A methionine, surrounded by leucines and isoleucines, lies at the heart of this largely helical site on MobC, a plasmid mobilization relaxosome protein from Acinetobacter baretiae. An 88-residue minibinder is modelled against it through its first and third helices. All structures and outcomes here are computed predictions, assessed at the interface, and none is measured.

Target sequence: MNEIVKEEPKTRKKPRREKAIKIRMTEQEHQTLLQLMQGNELATWIRETCLSLENEQKQAKKAVQQEIKPIDPTILRELNKIGVNMNQIAKAINSHNLIDRIAITQSLSTISEQLNEVLEKL

Starting binder: DDDDDDDDDEKQKRKFIEFLKAFLEFIEAQLEVLESDDSDSDSEEFDETLRESLSRLIKYFKYFKTKDFPFLGDFLDDIETFLKLFLQ

A model of the two together, with the target as the first chain:
Amino acid sequence: MNEIVKEEPKTRKKPRREKAIKIRMTEQEHQTLLQLMQGNELATWIRETCLSLENEQKQAKKAVQQEIKPIDPTILRELNKIGVNMNQIAKAINSHNLIDRIAITQSLSTISEQLNEVLEKL
Amino acid sequence: DDDDDDDDDEKQKRKFIEFLKAFLEFIEAQLEVLESDDSDSDSEEFDETLRESLSRLIKYFKYFKTKDFPFLGDFLDDIETFLKLFLQ
């Protein structure tokens, strides 16, 4: 359906680009930009790349504040319990040549149950 | 302009869920080693599953560690300590 365009000259572009700047660069900078550019026009690529940086910075800032919604304190408490259990297992293994296989197995089973519970609440 | 934050938030939650699933798979693989008790005639298939779950777990762990989420820092530190048992 895209090929029927009987030209409506104003509908293809919303705002017209009326501002221009001049950028001076060294020959090395110019060659580097030509190797990096995508598309056939350096000015267009530069403009689109710089404008994309603004959007990425806005999304990164919001992502830091809204990434994973503040975790329900109950879920955070369960995550902390899992961490404590993992540290106890690590201490037992590092301190000796692991003697209490039953206790480690029970702790890993508890962690598995806690992870499943957290996953169901997410 | 796309400023739909709901998609980004849902993608991060989905990644956290996958992270926890990878961790769960790794824990379950370790449980099978501890409960089997024998030298494991199926050890090659089990080693492949363990290696895959560990690889997935490490991938997601690095992602969340790099993002430096403040409420997950203690949890990620505990996971790192635990993972060092298997990376030595």
């Amino acid at each position: 359906m895209n090929e029927i365009v009987k030209e409506e000259p104003k509908t293809r572009k919303k705002p017209r680009r009326e501002k221009a700047i001049k950028i001076r660069m060294t020959e090395q900078e110019h060659q580097t930009l030509l190797q990096l550019m995508q598309g056939n026009e350096l000015a267009t690529w530069i403009r689109e790349t710089c404008l994309s940086l603004e959007n990425e910075q806005k999304q990164a800032k919001k992502a830091v504040q809204q990434e994973i919604k503040p975790i329900d304190p109950t879920i955070l408490r369960e995550l902390n319990k899992i961490g404590v259990n993992m540290n106890q297992i690590a201490k037992a293994i590092n301190s000796h040549n692991l003697i209490d296989r039953i206790a480690i197995t029970q702790s890993l089973s508890t962690i598995s149950e806690q992870l499943n519970e957290v996953l169901e609440k997410l | 302009d796309d400023d739909d934050d709901d998609d980004d938030d849902e993608k991060q939650k989905r990644k956290f869920i996958e992270f926890l699933k990878a961790f769960l798979e790794f824990i379950e693989a370790q449980l099978e080693v501890l409960e089997s008790d024998d030298s494991d005639s199926d050890s090659e298939e089990f080693d492949e599953t363990l290696r895959e779950s560990l690889s997935r777990l490490i991938k997601y762990f690095k992602y969340f560690k790099t993002k430096d989420f403040p409420f997950l820092g203690d949890f990620l530190d505990d996971i790192e300590t635990f993972l060092k048992l298997f990376l030595q």

Each variant edits the template, meaning the best binder so far.

## Variant 1: position 27

Ile27→Glu replaces a helix 1 side chain resting on the target's Leu108 and Ile111. Carrying this edit, the binder is predicted to bind far worse than the template. It can no longer be placed reliably, probably because burying a carboxylate among aliphatic side chains strips it of water without supplying a partner.

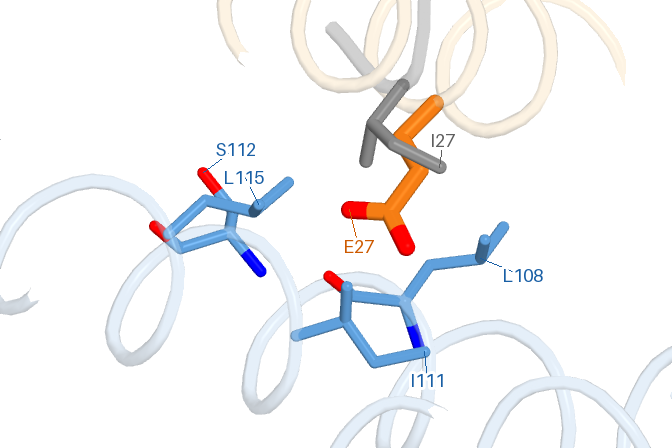
Ile27→Glu, with the old side chain gray, the new one orange, and target Leu108, Ile111 and Leu115 blue. The close-ups each come from a single predicted structure, whose polar contacts are dashed; the text goes by what most predictions agree on, which may be fewer bonds.

## Variant 2: positions 16, 27, 31, 72

Phe16→Leu/Ile27→Arg/Leu31→Val/Leu72→Gln alters residues touching, respectively, the target's Leu79 and Leu122, Leu108 and Ile111, Thr105 and Leu108, and Ile71. The computed call is binding much weaker than the template's. No dependable complex emerges. A charge at 27 is again suspect, though the other edits may contribute.

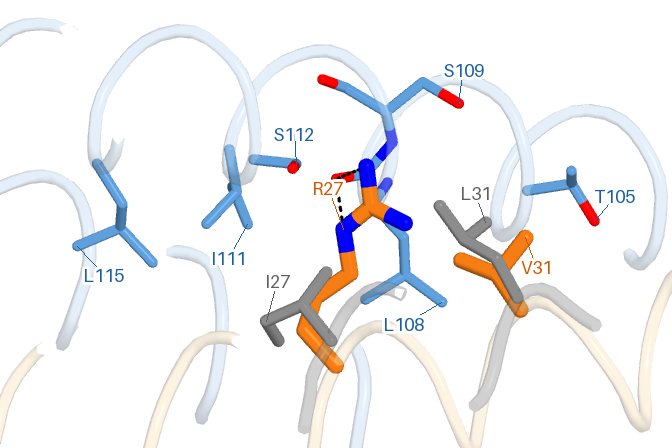
Ile27→Arg/Leu31→Val beside target Thr105, Leu108 and Ile111.

## Variant 3: positions 12, 20, 71, 74

In Gln12→Phe/Leu20→Trp/Phe71→Leu/Asp74→Ile, the old leucine meets target Leu119 and the phenylalanine meets target Ile68 and Ile71, while the other two make little or no contact. The thing to know about this set is that it greatly weakens the predicted interaction. The binder's placement becomes uncertain, so crowding by the bulky tryptophan is only a guess.

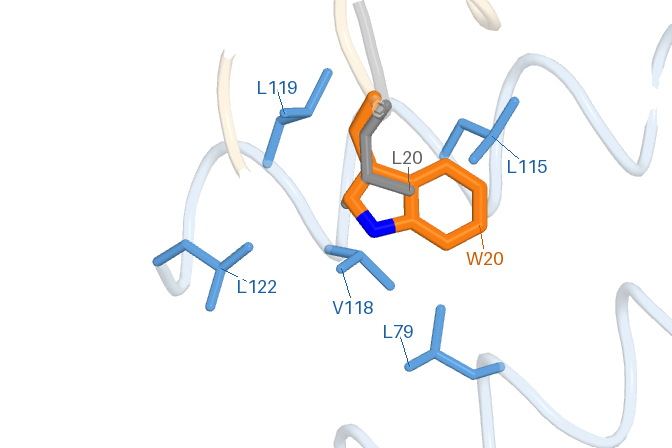
Leu20→Trp, overlaid on the template's pose, among target Leu79, Leu115, Leu119 and Leu122.

## Variant 4: positions 27, 31, 75, 82

Ile27→Lys/Leu31→Lys/Phe75→Ile/Phe82→Met changes two aliphatic residues on target Leu108 and two rings on target Met86. With these edits, the binder is expected to be severely impaired relative to the template. It finds no convincing position, plausibly because charges enter a nonpolar patch just as aromatic surface is removed.

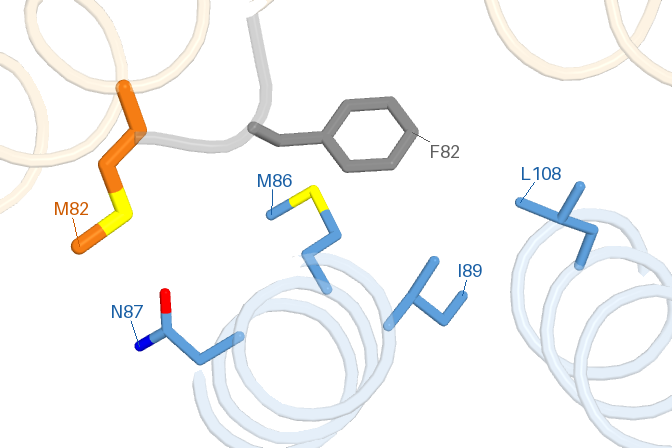
Phe82→Met, overlaid on the template's pose, near target Met86, Ile89 and Leu108.

## Variant 5: positions 64, 71, 78, 79

Next comes Phe64→Asn/Phe71→Tyr/Asp78→Asn/Ile79→Met. Binder Phe64 has no lasting target contact, Phe71 covers target Ile68 and Ile71, Asp78 lies on target Gly83 and hydrogen-bonds to Asn87, and Ile79 meets target Met86. The predicted verdict is weaker binding than the template's.

The tyrosine shifts to target Leu76, the asparagine lacks the hydrogen bond, and the methionine keeps target Met86. Binder Phe16 also leaves target Leu122. Any of these losses could matter.

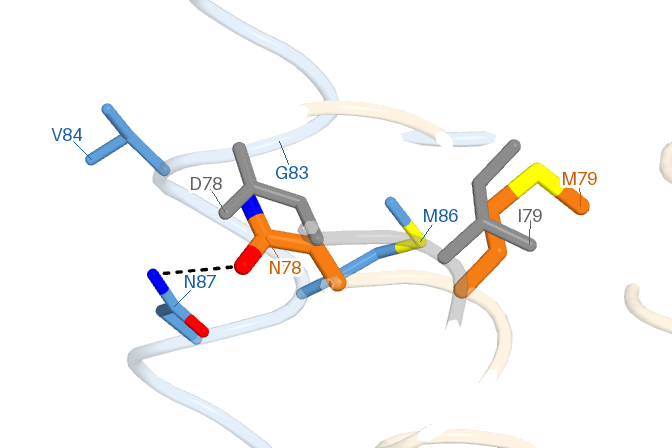
Asp78→Asn/Ile79→Met facing target Gly83, Met86 and Asn87.

## Variant 6: position 85

Leu85→Ala trims a residue near the end of helix 3 that touches target Ala90. What matters about this edit is that it strengthens the modelled interaction, and the variant becomes the template. Alanine still reaches Ala90, and binder Phe86 now settles against target Leu108. The leucine was probably oversized, with a methyl group letting the helix seat better.

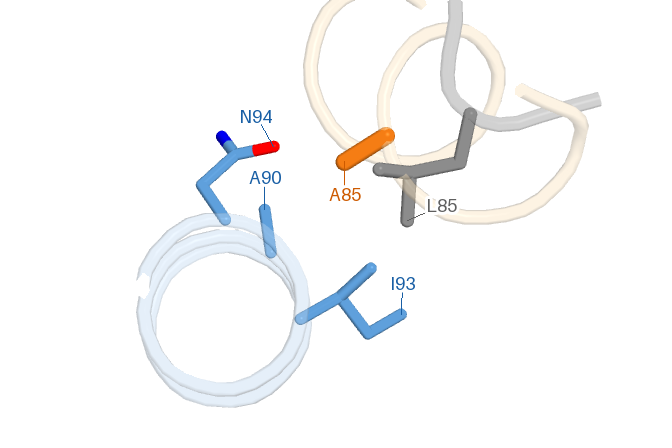
Leu85→Ala opposite target Ala90, Ile93 and Asn94.

## Variant 7: position 17

Ile17→Leu moves the branch point of a helix 1 side chain lying against target Leu122. Carrying leucine, the binder is predicted to bind less well than the template. The Leu122 contact survives, so the contacts do not explain the drop.

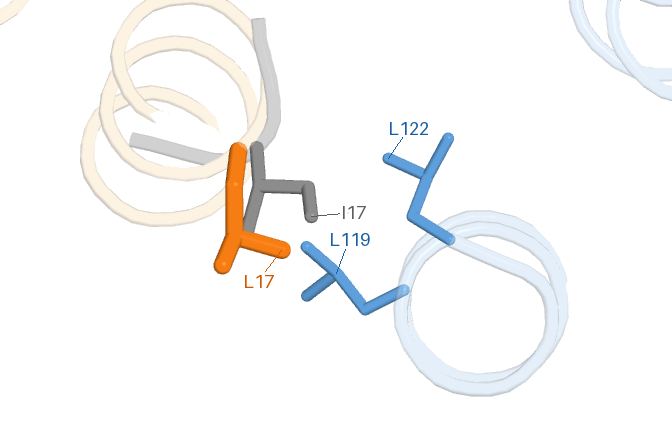
Ile17→Leu near target Leu119 and Leu122, with the old binder overlaid on the new pose.

## Variant 8: positions 23, 74, 78

In Phe23→Leu/Asp74→Tyr/Asp78→Ser, the outgoing ring touches target Met86 and Leu115, binder Asp74 has no stable partner, and Asp78 engages target Gly83 and Asn87. The computed call is improved binding, and all three edits pass into the template.

The new tyrosine spreads over target Asn80, Gly83 and Val84 and hydrogen-bonds to Asn87. The serine bonds to both Asn87 and the Gly83 backbone, while the leucine retains only Leu115. Glycine leaves a shallow hollow and an accessible backbone on a helix, which likely suits a flat ring beside a short hydroxyl side chain. No edit here is tested alone, however.

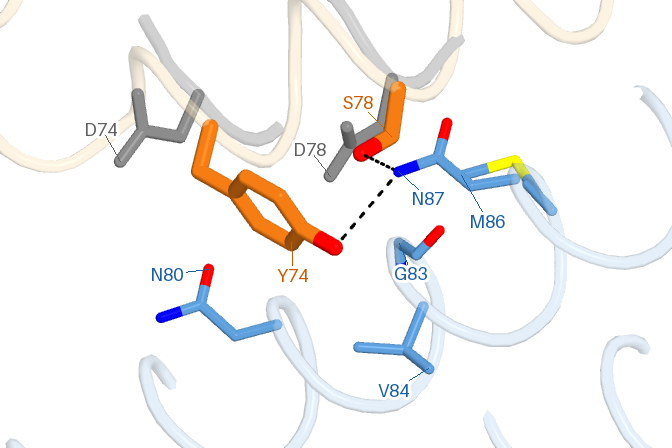
Asp74→Tyr/Asp78→Ser against target Asn80, Gly83, Val84 and Asn87.

## Variant 9: positions 24, 34, 82

Leu24→Ser/Leu34→Ile/Phe82→Ser replaces a leucine on target Ser112 and Leu115, a leucine whose backbone bonds to target Arg101, and a ring spanning target Met86, Ile89 and Leu108. The point about this combination is that it sharply weakens the predicted interaction.

Binder Ser24 keeps only Leu115, and Ile34 merely grazes the target. Ser82 bonds to the target's Met86 backbone but cannot reach Ile89 or Leu108. New hydrogen bonds, including one from binder Glu28 to target Ser112, apparently cannot repay the lost nonpolar burial.

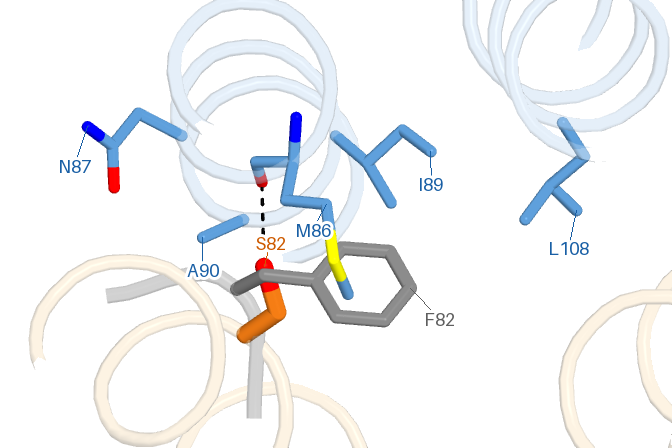
Phe82→Ser among target Met86, Ile89 and Leu108.

## Variant 10: positions 34, 69, 75

Leu34→Tyr/Phe69→Met/Phe75→Tyr involves the backbone partner of target Arg101, a loop residue on target Ile68, and a ring nestled among target Leu79, Ile82 and Met86. So edited, the binder falls far below the template in predicted binding.

Binder Tyr34 lies against target Arg101 and Ile104, and Met69 disengages. Tyr75 abandons target Ile82 and Met86, touching Leu79 and Asn80 and bonding to the Leu76 backbone. Its hydroxyl's need for a partner may pull the ring from its seat, though the edits are confounded.

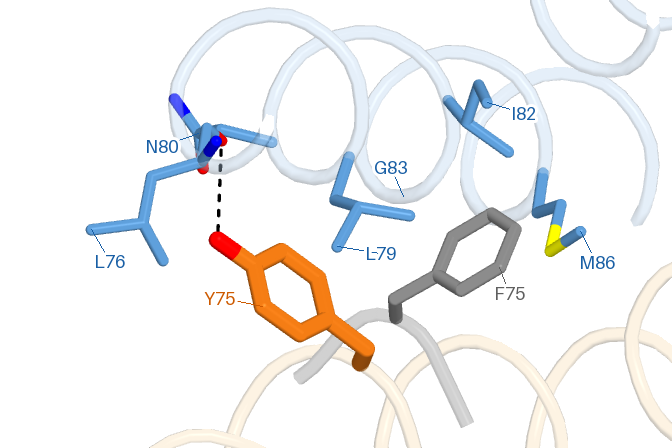
Phe75→Tyr with target Leu76, Leu79, Ile82 and Met86.

## Variant 11: position 70

Pro70→Lys changes a residue at the start of helix 3 with no persistent target contact. The binding prediction is essentially unchanged, and the template stays. Lysine finds no partner either, presumably remaining in solvent.

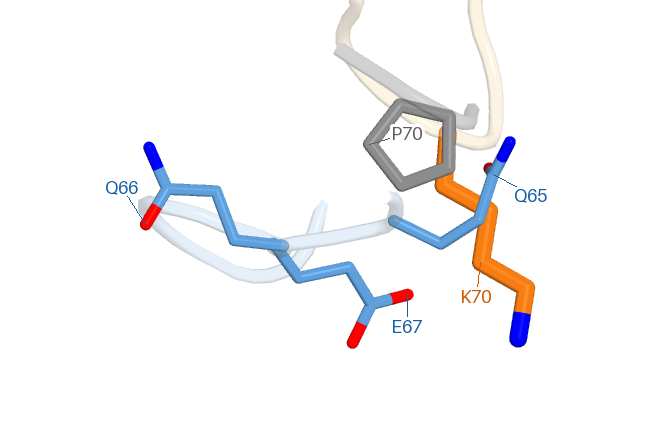
Pro70→Lys with target Gln65, Gln66 and Glu67.

## Variant 12: position 31

Leu31→Ile reshapes a side chain touching target Thr105 and Leu108. The thing to know is that it leaves the modelled interaction about where it was, so the template is kept. Isoleucine holds Leu108 and trades Thr105 for target Ser109, seemingly an even exchange.

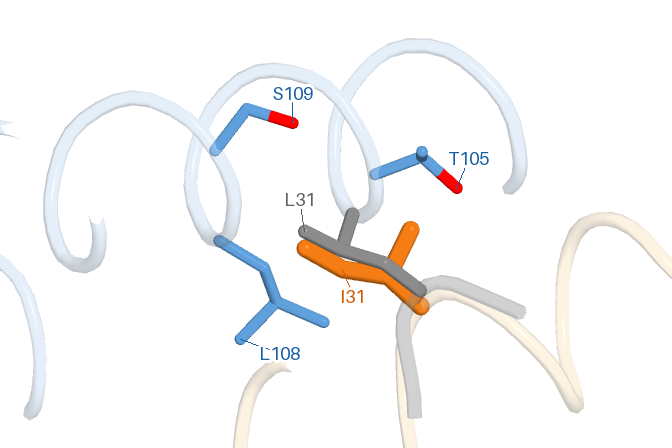
Leu31→Ile beside target Thr105, Leu108 and Ser109.

## Variant 13: positions 21, 27, 31, 38

In Lys21→Arg/Ile27→Val/Leu31→Ile/Asp38→Pro, the lysine leans on target Leu119, the isoleucine and leucine share target Leu108, and the loop aspartate makes no sustained contact. Carrying these edits, the binder is improved in predicted binding and becomes the template.

Arginine keeps Leu119. Binder Val27 and Ile31 both hold target Leu108, picking up Ser112 and Ser109 respectively, while proline stays off the interface. Binder Phe16 exchanges target Leu122 for Ile71, Leu24 gains target Asn116, and Gln30 gains target Leu108. This suggests that helix 1 reseats. Since Leu31→Ile alone is neutral, the gain probably requires at least one of its companions.

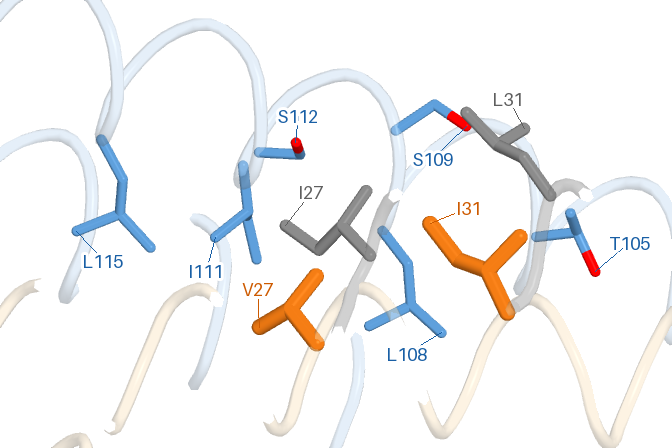
Ile27→Val/Leu31→Ile against target Leu108, Ser109, Ile111 and Ser112.

## Variant 14: positions 69, 74, 78, 86

Phe69→Asn/Tyr74→Gln/Ser78→Leu/Phe86→Ser replaces a now unengaged loop residue, the pair bonded to target Asn87, and a ring on target Ile89, Ile93 and Leu108. The computed verdict is weakened binding relative to the template.

Binder Asn69 reaches target Ile68, but Gln74 only brushes target Asn80, Leu78 covers target Gly83 without hydrogen bonds, and Ser86 loses touch. Binder Phe75 also slips off target Ile82 and Met86. Both polar and aromatic losses probably count.

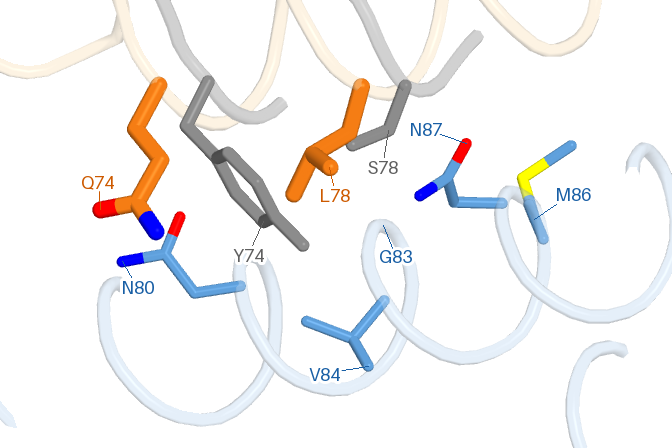
Tyr74→Gln/Ser78→Leu facing target Asn80, Gly83, Val84 and Asn87.

## Variant 15: position 28

Glu28→Gln neutralizes a side chain that skims target Ser112 and Asn116. The point here is that the predicted interaction hardly moves, and the edit is not kept. Glutamine is just as peripheral, suggesting that this charge matters little.

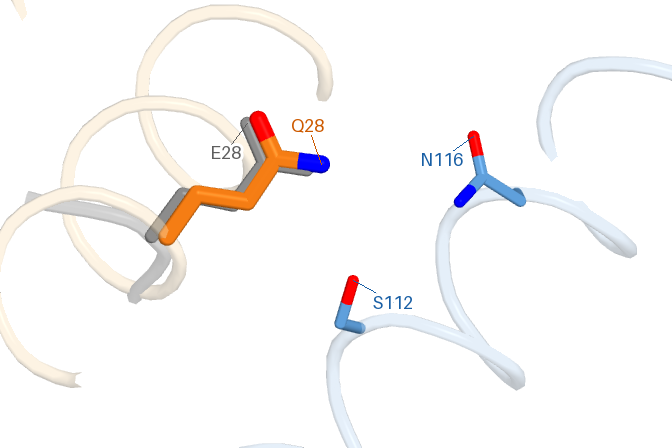
Glu28→Gln near target Ser112 and Asn116.

## Variant 16: positions 13, 67, 69

Lys13→Phe/Lys67→Gln/Phe69→Val changes a lysine grazing target Leu122 and two residues without regular target contact. With this set, the binder is expected to bind much like the template, which is retained. The new phenylalanine meets Leu122 and the valine meets target Ile68, but these contacts at the rim may be too exposed to add much.

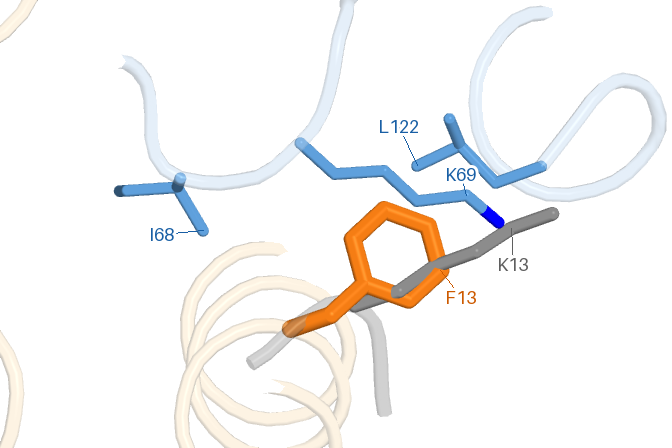
Lys13→Phe with target Ile68, Lys69 and Leu122.

## Variant 17: position 31 again

Ile31→Ala shortens a side chain on target Leu108 and Ser109. The computed call is roughly unchanged binding, and the template keeps isoleucine. Alanine still touches Leu108, and binder Val27 gains target Ile111, so local repacking may offset the missing bulk.

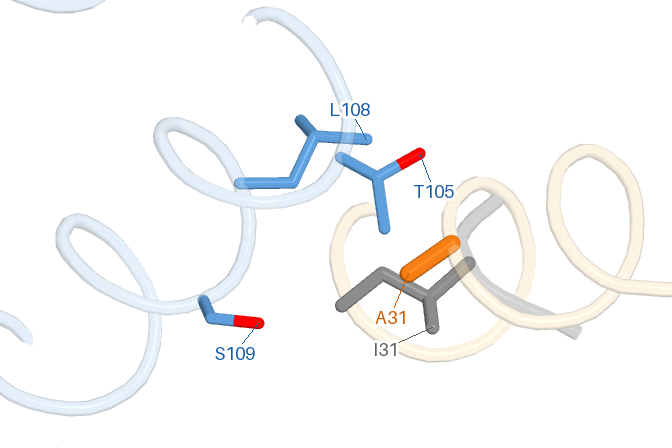
Ile31→Ala beside target Thr105, Leu108 and Ser109.

## Variant 18: positions 9, 12, 33, 78

Asp9→Asn/Gln12→Tyr/Val33→Ala/Ser78→Gly alters three residues with at most glancing contact, plus the serine bonded to target Gly83 and Asn87. What to know about these edits is that they weaken the predicted interaction, so the template stands.

The first three remain marginal. Glycine forfeits the serine's hydrogen bonds, and binder Tyr74, Phe16 and Leu20 lose target Gly83, Ile71 and Leu79 respectively. The missing hydroxyl and glycine's poor helix propensity are the likeliest causes, although that edit is not isolated.

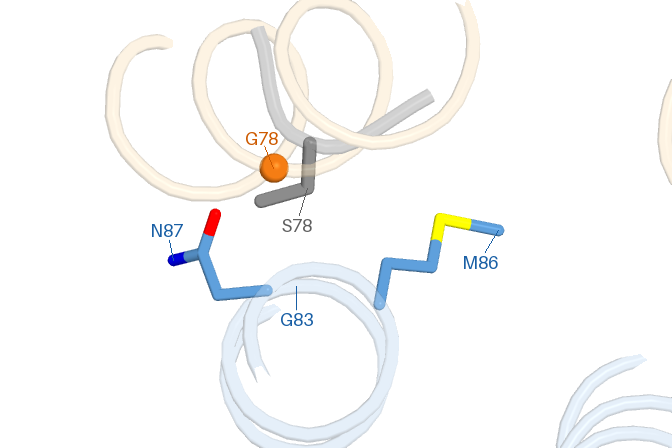
Ser78→Gly opposite target Gly83, Met86 and Asn87.

## The resulting binder

Variant 13 is the best overall, with a confidently modelled interface and predicted binding far better than at the start. It carries Lys21→Arg/Phe23→Leu/Ile27→Val/Leu31→Ile/Asp38→Pro/Asp74→Tyr/Asp78→Ser/Leu85→Ala.

Final sequence: DDDDDDDDDEKQKRKFIEFLRALLEFVEAQIEVLESDPSDSDSEEFDETLRESLSRLIKYFKYFKTKDFPFLGYFLDSIETFLKAFLQ

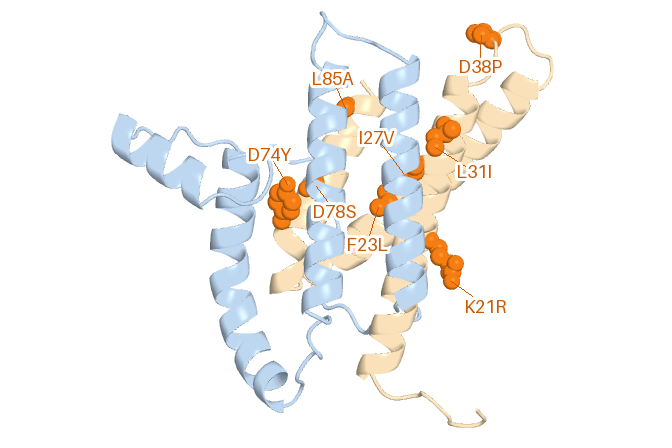
The whole final complex, with the target pale blue, the binder pale orange, and side chains differing from the start as orange spheres.

## What this target wants

The predictions favor a nonpolar stripe on binder helix 1, with Phe16, Ile17, Leu20, Leu23, Leu24 and Val27 following the target's leucine-rich face. Position 27 suits valine or isoleucine, 17 prefers isoleucine to leucine, and 31 accepts leucine, isoleucine or alanine.

On helix 3 they favor phenylalanines at 75, 82 and 86, covering the patch around target Met86 and Ile89, and a small alanine at 85 opposite target Ala90. Tyrosine at 74 with serine at 78 fits the target's Gly83 hollow and hydrogen-bonds to Asn87.

The clearest thing to avoid is charge at binder position 27. On the less direct evidence of combined edits, the predictions also disfavor tryptophan at 20, serine at 24, 82 or 86, tyrosine at 75, and losing the hydrogen bonds at 78. The peripheral edits tried at 13, 28, 67 and 70 do little for predicted binding.